The target is riboflavin kinase, the enzyme that phosphorylates riboflavin to make flavin mononucleotide. The site is a patch of loops, short helical stretches and strands, with exposed hydrophobic and charged side chains.

Target sequence: MRSLPFFCRGQVVRGFGRGSKQLGIPTANFPEQVVDNLPADVSTGIYYGWASVGSGEVHKMVVSIGWNPYYKNVKKSMETHIIHTFKEDFYGEILNVAIVGYLRPEKNFDSLESLISAIQGDIEEAKKQLDLPEHLKLKDDNFFQVSKSKIMNGH

Starting design, a 75-residue helical minibinder: MKLTSSEYHRFIFKLLDEAFDKYEDPKEAFKEFVKRAKEAGDPELIKFVEKAKKKYKNPKTFDEVIEFVKEMLNQ

A model of the two together, with the target as the first chain:
Amino acid sequence: MRSLPFFCRGQVVRGFGRGSKQLGIPTANFPEQVVDNLPADVSTGIYYGWASVGSGEVHKMVVSIGWNPYYKNVKKSMETHIIHTFKEDFYGEILNVAIVGYLRPEKNFDSLESLISAIQGDIEEAKKQLDLPEHLKLKDDNFFQVSKSKIMNGH
Amino acid sequence: MKLTSSEYHRFIFKLLDEAFDKYEDPKEAFKEFVKRAKEAGDPELIKFVEKAKKKYKNPKTFDEVIEFVKEMLNQ
């Protein structure tokens, strides 16, 4: 995809969703306005990349981009799973994300167990891809360095 | 209109997270979850809720709400 790597930031009101965390897939969700800015050629599917919370350390992540049919106007959503265990919830923090590469299309699953198993496979593949030198460089990209100094307002 | 299983799972996860985010009381969170599921107006989603109610009647803890939702996700 020509638009990758793609960099975005957004405030998350309640860090990881408590329900999704208890279901075994802790995710952070970007506001609709951030998702609306995704390039048109970034299709639905599973992606890998880098993420940090506020001025925190940069971690490996997987992100699911898909349609959310719950609302009147069907809109894309991004569900970010950071491959790191946070000791405490975070509130009102900025989520900084670099989407680096595409893993696979969305799949249909007959059970929660098969969904979780697929996500675990995605995590393993993301770790492998992000250790390649060309992808690993983005962990230290200036995007993540400037996130340690301020929150972007009004832009 | 027919949704894929990934779309139903995403929808259910979002709904659960929004309900848990809104209420610290698991009984109120469950009420909110059911309310929003019905407001979506999707007959299949309503069917999943009703089938789960036959097994996990009135959740009173967050763990019980999670077991209810797991039942819905395995439909």

All structures and changes in binding described here are computed predictions, not observations. Each round edits the binder and compares it with the reference, the best design so far, which is initially the starting design.

Round 1 changes isoleucine 66 to arginine, in the binder's fourth helix. The calculation is about indifferent to it, and the reference stands. Ile66 rests against the target's Gly19, Gln22 and Leu23, whereas the arginine meets the target's Tyr70 in a different binding pose. The tie therefore says little about how arginine would suit the original spot.

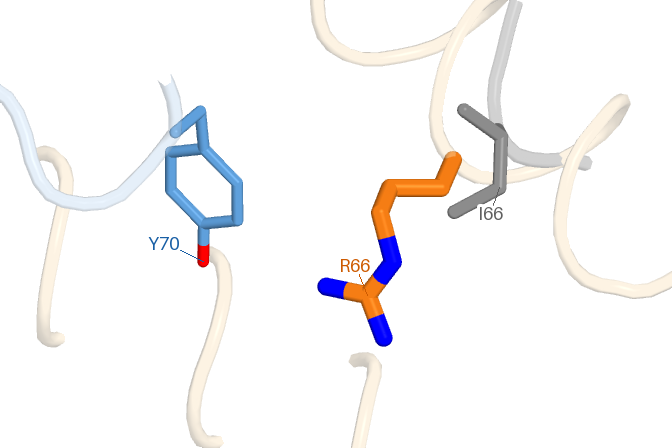
Isoleucine 66 to arginine near the target's Tyr70, with the old binder laid onto the new pose, the old side chain gray, the new one orange and target residues blue. Here and below, any dashes link polar atoms that lie close in one sampled model; the text goes by what most predictions agree on, which may be fewer bonds.

Round 2 changes alanine 40 to valine, in the second helix. This is predicted to destabilize the complex greatly and is dropped. Ala40 touches the target's Tyr70, and with valine the binder cannot be placed reliably. A branched side chain may be too bulky here, and valine also suits helices less well.

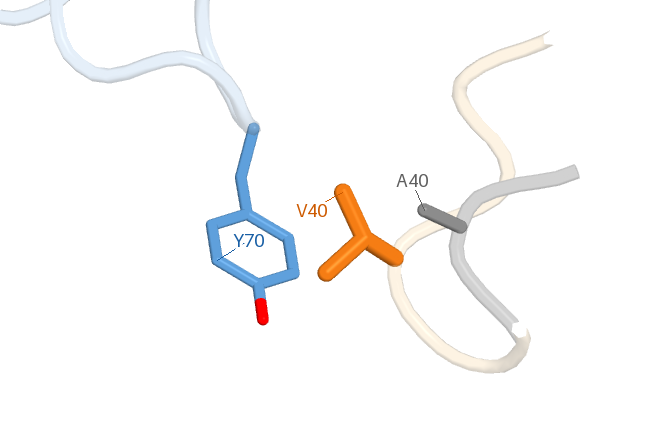
Alanine 40 to valine, with the target's Tyr70.

Round 3 changes histidine 9 to tyrosine, in the first helix. The calculation favors it, and it becomes the reference. Histidine reaches only the target's Leu115, while tyrosine also lies against Ser111 and Leu112, so the larger ring probably covers this hydrophobic patch better. The pose shifts as well, bringing the binder's N-terminus to the target's Trp67 and costing binder Arg10 its salt bridge to the target's Glu79.

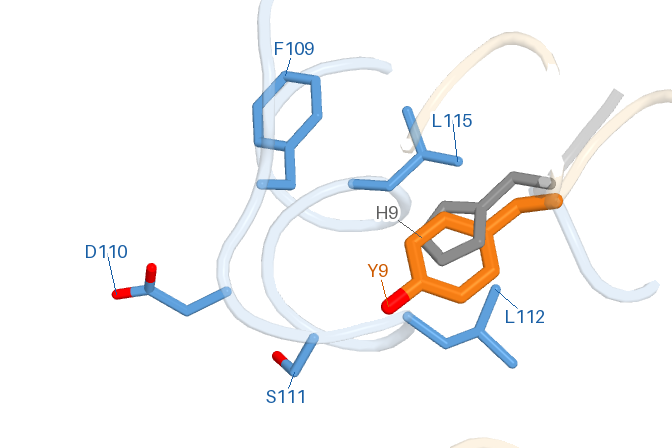
Histidine 9 to tyrosine, with the target's Phe109, Asp110, Ser111, Leu112 and Leu115.

Round 4 changes phenylalanine 11 to leucine, also in the first helix. The edit is disfavored by the calculation and is not kept. Phe11 spans the target's Asn68, Pro69 and Tyr70, but leucine retains only Pro69. This loop seems to need the reach and flat face of an aromatic ring.

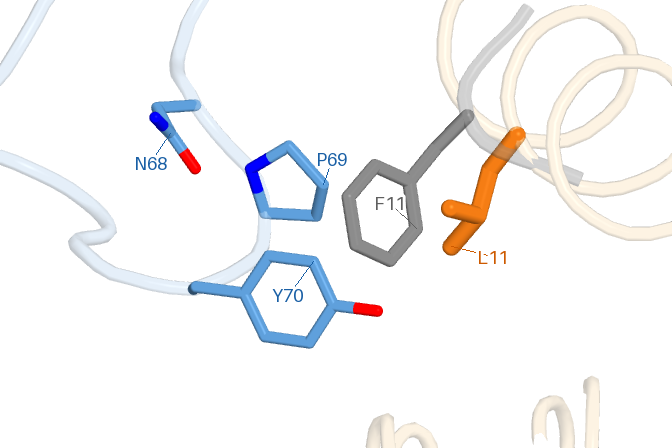
Phenylalanine 11 to leucine, with the target's Asn68, Pro69 and Tyr70.

Round 5 changes threonine 4 to lysine, in the N-terminal loop. It is predicted to stabilize the complex and joins Tyr9 in the reference. Threonine lies along the target's Glu106, Lys107 and Asn108, whereas Lys4 forms a main-chain hydrogen bond with the target's Phe109. Binder Leu3 moves from the target's Trp67 and Pro69 to Asn108, Phe109 and Asp110. The benefit may come from this reseating of the loop, since no steady contact is seen for the lysine's charge.

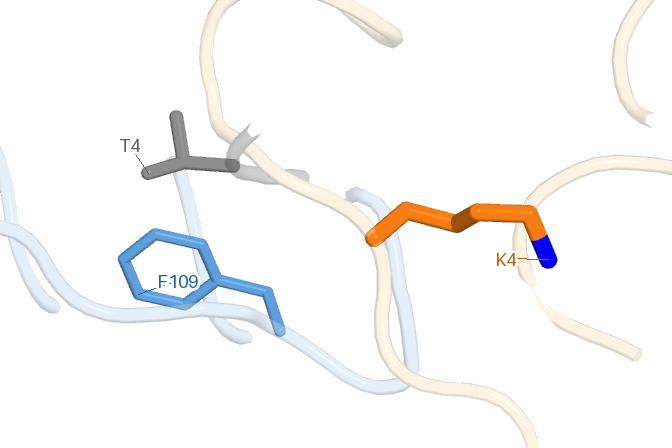
Threonine 4 to lysine beside the target's Phe109, with the old binder laid onto the new pose.

Round 6 changes lysine 2 to arginine, in the same loop, and alanine 37 to valine, in the second helix. The calculation disfavors the pair, and neither is kept. Residue 2 only grazes the target in either form, and residue 37 has no lasting contact with it. Binder Tyr9, Leu73 and Asn74 lose hydrogen bonds to the target's backbone, but the edited residues' own contacts do not explain why.

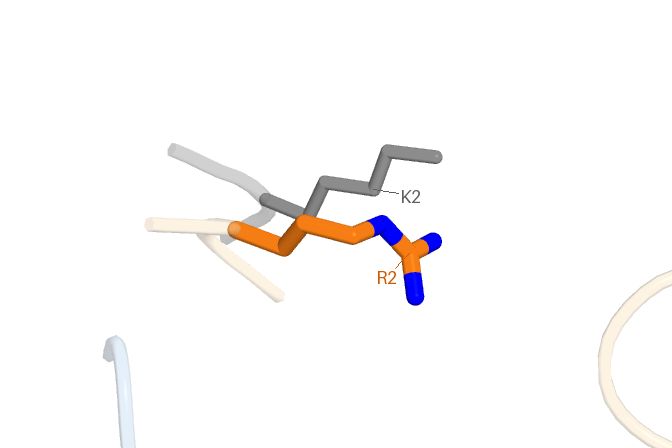
Lysine 2 to arginine, with no target residue close enough to be drawn.

Round 7 changes phenylalanine 11 to tyrosine and phenylalanine 13 to histidine. Together they are predicted to destabilize the complex severely, so the reference is unchanged. Tyr11 still meets the target's Tyr70. Phe13 sits among the target's Gly19, Gln22, Leu23 and Leu112, of which histidine keeps only Leu23. A smaller, polar ring between leucines is a plausible cause, although the edits are not tested separately.

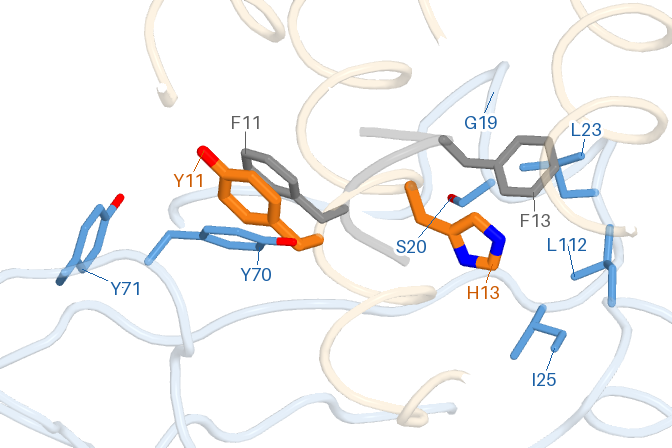
Phenylalanine 11 to tyrosine and phenylalanine 13 to histidine, with target residues including Gly19, Leu23, Tyr70 and Leu112.

Round 8 changes valine 49 to isoleucine, in the third helix. It is strongly disfavored by the calculation and is discarded. Neither side chain has a steady contact with the target, yet binder Leu73 and Asn74 lose hydrogen bonds to the target's backbone at Leu112 and Glu113. The extra carbon may disturb how the binder's helices fit together, though the contacts cannot establish this.

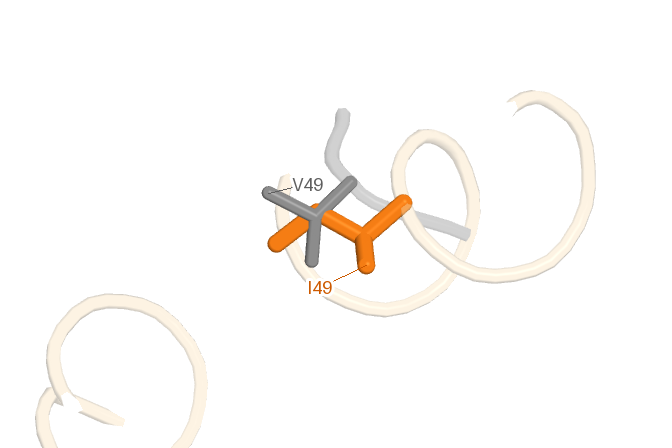
Valine 49 to isoleucine, with no target residue near enough to be drawn.

Round 9 changes leucine 3 to histidine, in the N-terminal loop. A less stable complex is predicted, and leucine stays. Leu3 covers the target's Asn108, Phe109 and Asp110, while histidine touches only Asp110. The nonpolar side chain is probably the better partner for the phenylalanine.

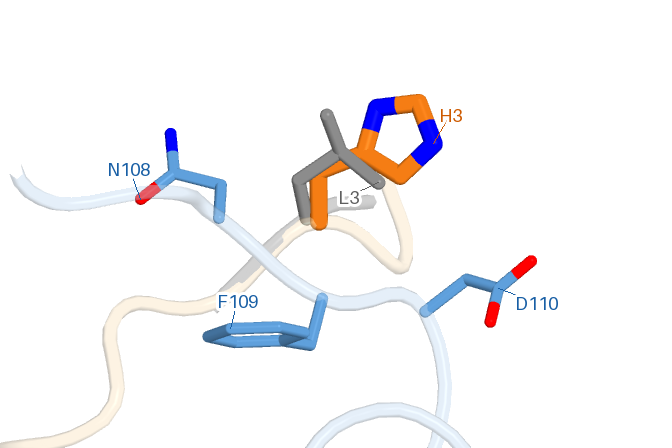
Leucine 3 to histidine, with the target's Asn108, Phe109 and Asp110.

Round 10 changes asparagine 74 to serine, at the end of the fourth helix. The calculation disfavors this edit, which is set aside. Asn74 hydrogen-bonds to the backbone of the target's Leu112 and Glu113. Serine, apparently too short, makes no lasting contact, and binder Tyr9 and Leu73 also lose hydrogen bonds to the target's backbone.

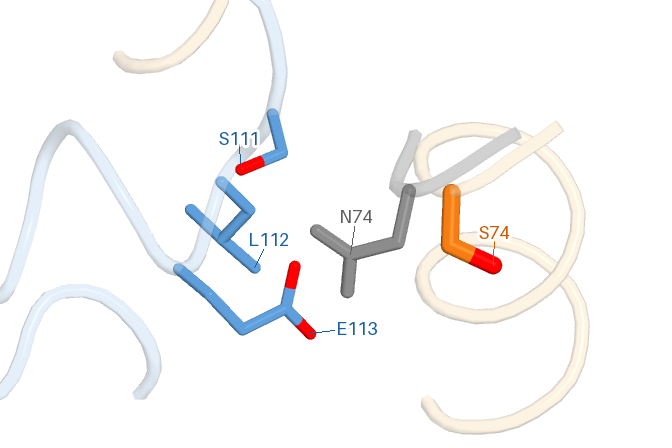
Asparagine 74 to serine, with the target's Ser111, Leu112 and Glu113.

Round 11 changes phenylalanine 20 to isoleucine and aspartate 21 to glutamine, late in the first helix. The pair is predicted to stabilize the complex, and both enter the reference. By this stage neither old residue holds a steady contact with the target. Ile20 only brushes the target's Arg18, and Gln21 stays clear. Elsewhere, binder Asp17 gains a hydrogen bond to the backbone of the target's Gly17, and binder Glu67 replaces Lys70 in bonding to the target's Gln22. The gain looks indirect and cannot be assigned to either edit.

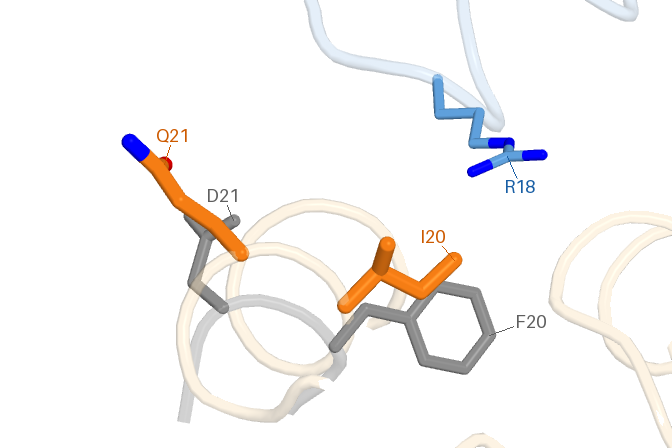
Phenylalanine 20 to isoleucine and aspartate 21 to glutamine, with the target's Arg18.

Round 12 changes arginine 10 to glutamine, in the first helix. This is disfavored by the calculation, so arginine remains. Both side chains touch the target's Glu79, and glutamine adds a hydrogen bond to the target's Thr27. Positive charge near the glutamate may be worth more than that bond, even without a steady salt bridge.

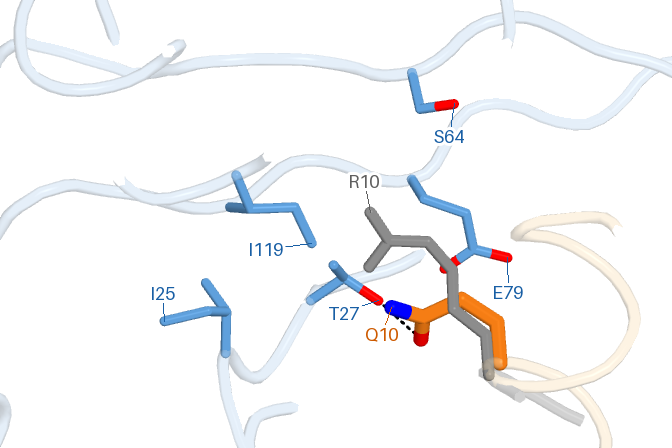
Arginine 10 to glutamine, with target residues including Thr27, Ser64 and Glu79.

Round 13 changes lysine 4 to leucine and glutamate 7, in the first helix, to methionine. The predicted destabilization is large, and both are dropped. In the reference, Lys4 has its main-chain bond to the target's Phe109, and Glu7 sits near the like charge of the target's Glu106. Removing that repulsion might seem helpful, but the variant has no dependable pose from which to judge either edit.

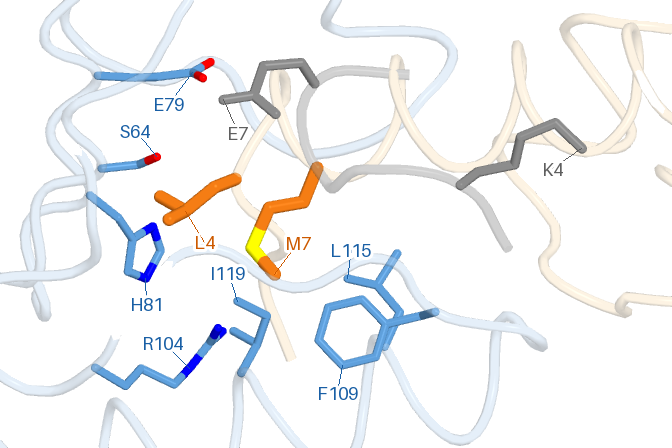
Lysine 4 to leucine and glutamate 7 to methionine, with target residues including Glu79, Arg104 and Phe109.

Round 14 changes glutamate 18 to glycine, in the first helix, and leucine 73 to isoleucine, in the fourth. The calculation strongly disfavors the combination, and it is not kept. Glycine gives up the salt bridge from Glu18 to the target's Arg14 and may loosen the helix. Ile73 still touches the target's Leu112 but lacks leucine's main-chain hydrogen bond to it. Either loss could be responsible.

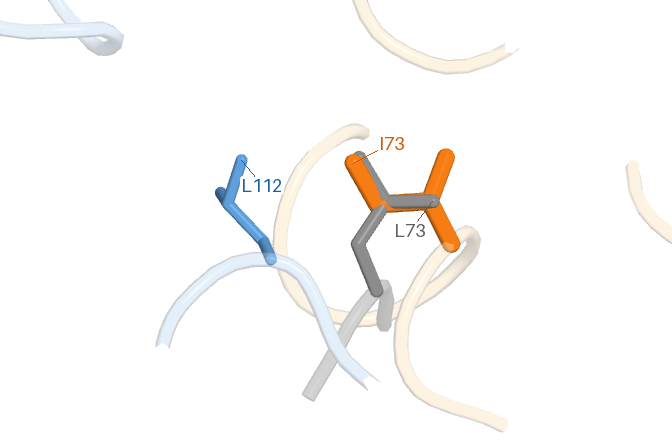
Leucine 73 to isoleucine, with the target's Leu112.

Round 15 changes isoleucine 20 to aspartate and aspartate 63, in the fourth helix, to threonine. Predicted stability is about unchanged, and the reference stands. Asp63 forms a salt bridge with the target's Arg18, which threonine merely skims, along with Gln22. Asp20 takes over that bridge, so the two edits may simply offset each other.

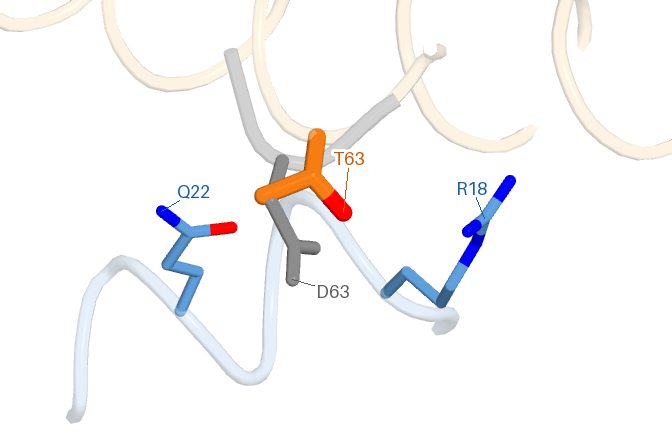
Aspartate 63 to threonine, with the target's Arg18 and Gln22.

Round 16 changes lysine 4 to phenylalanine. The edit is predicted to destabilize the complex greatly and is discarded. The main-chain bond to the target's Phe109 survives, so that bond alone cannot explain the preference for lysine. Farther away, binder Ile66, Glu67 and Lys70 lose contacts with the target's Gly19, Gln22 and Leu23, respectively.

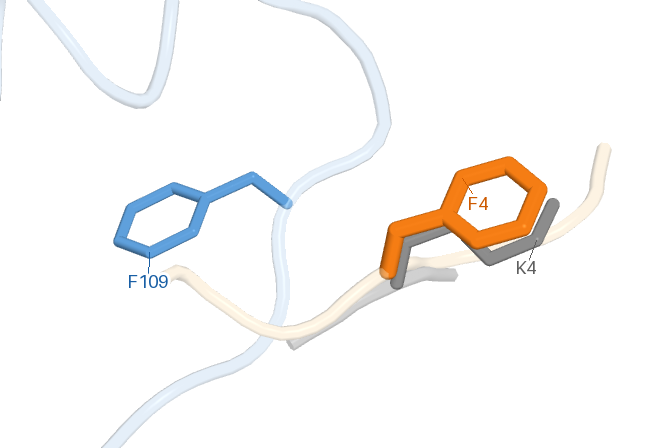
Lysine 4 to phenylalanine, with the target's Phe109.

Round 17 changes lysine 4 to tryptophan. The calculation disfavors it, though less than phenylalanine, and lysine stays. The bond to the target's Phe109 again persists, while binder Asp42 leaves the target's Tyr70 and binder Glu67 loses the target's Gln22. Size alone cannot explain the order, since tryptophan is the larger ring. A flexible, charged side chain may suit this position, but the contacts leave the reason open.

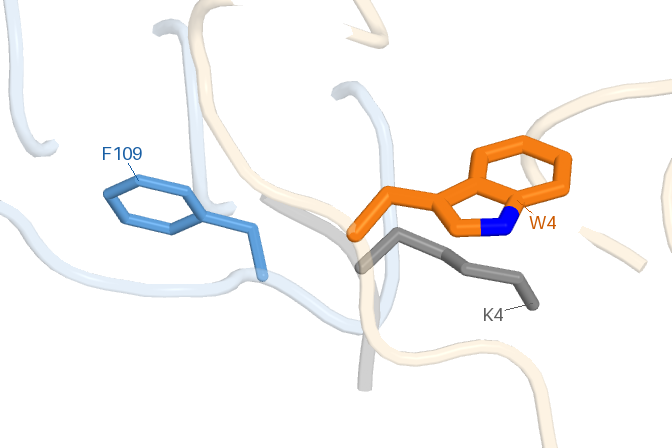
Lysine 4 to tryptophan, with the target's Phe109.

The best design overall is the reference from round 11, carrying threonine 4 to lysine, histidine 9 to tyrosine, phenylalanine 20 to isoleucine and aspartate 21 to glutamine. It is predicted to form a far more stable complex than the starting design, with a confidently modelled interface.

Final sequence: MKLKSSEYYRFIFKLLDEAIQKYEDPKEAFKEFVKRAKEAGDPELIKFVEKAKKKYKNPKTFDEVIEFVKEMLNQ

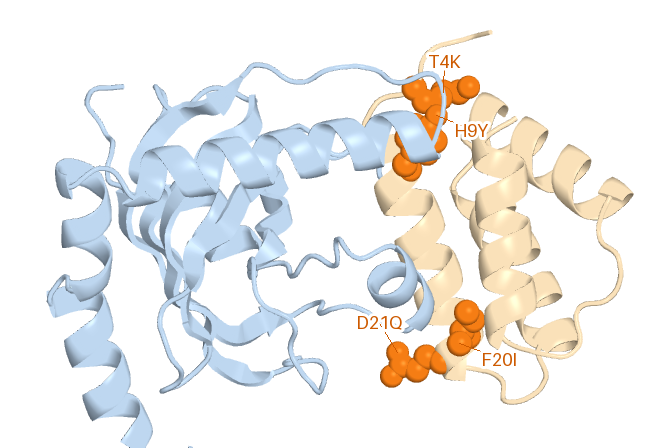
The whole final complex, with the target pale blue, the binder pale orange and side chains that differ from the start as orange spheres.

Against this target, the predictions favor aromatic rings on the binder's first helix: tyrosine at 9 for the target's Leu112 and Leu115, phenylalanine at 11 for its Tyr70 loop and, on evidence from a paired edit, phenylalanine at 13 for its Leu23 and Leu112. They also favor a hold on the target's stretch from Asn108 to Glu113 at both ends of the binder, with nonpolar Leu3 and flexible Lys4 at one end and, at the other, Leu73 beside an Asn74 long enough to reach the target's backbone.

The preferred model also matches charges, placing binder Arg10 and Lys14 by the target's Glu79, binder Glu18 by its Arg14, and an aspartate by its Arg18, from position 63 or apparently 20. Binder Asp17, never edited, hydrogen-bonds to the target's Gly17, Gly19 and Ser20. The predictions argue against aromatic rings at binder position 4, histidine at 3, leucine at 11, glutamine at 10, serine at 74, and added bulk at 40 or 49, even though 49 lies away from the interface.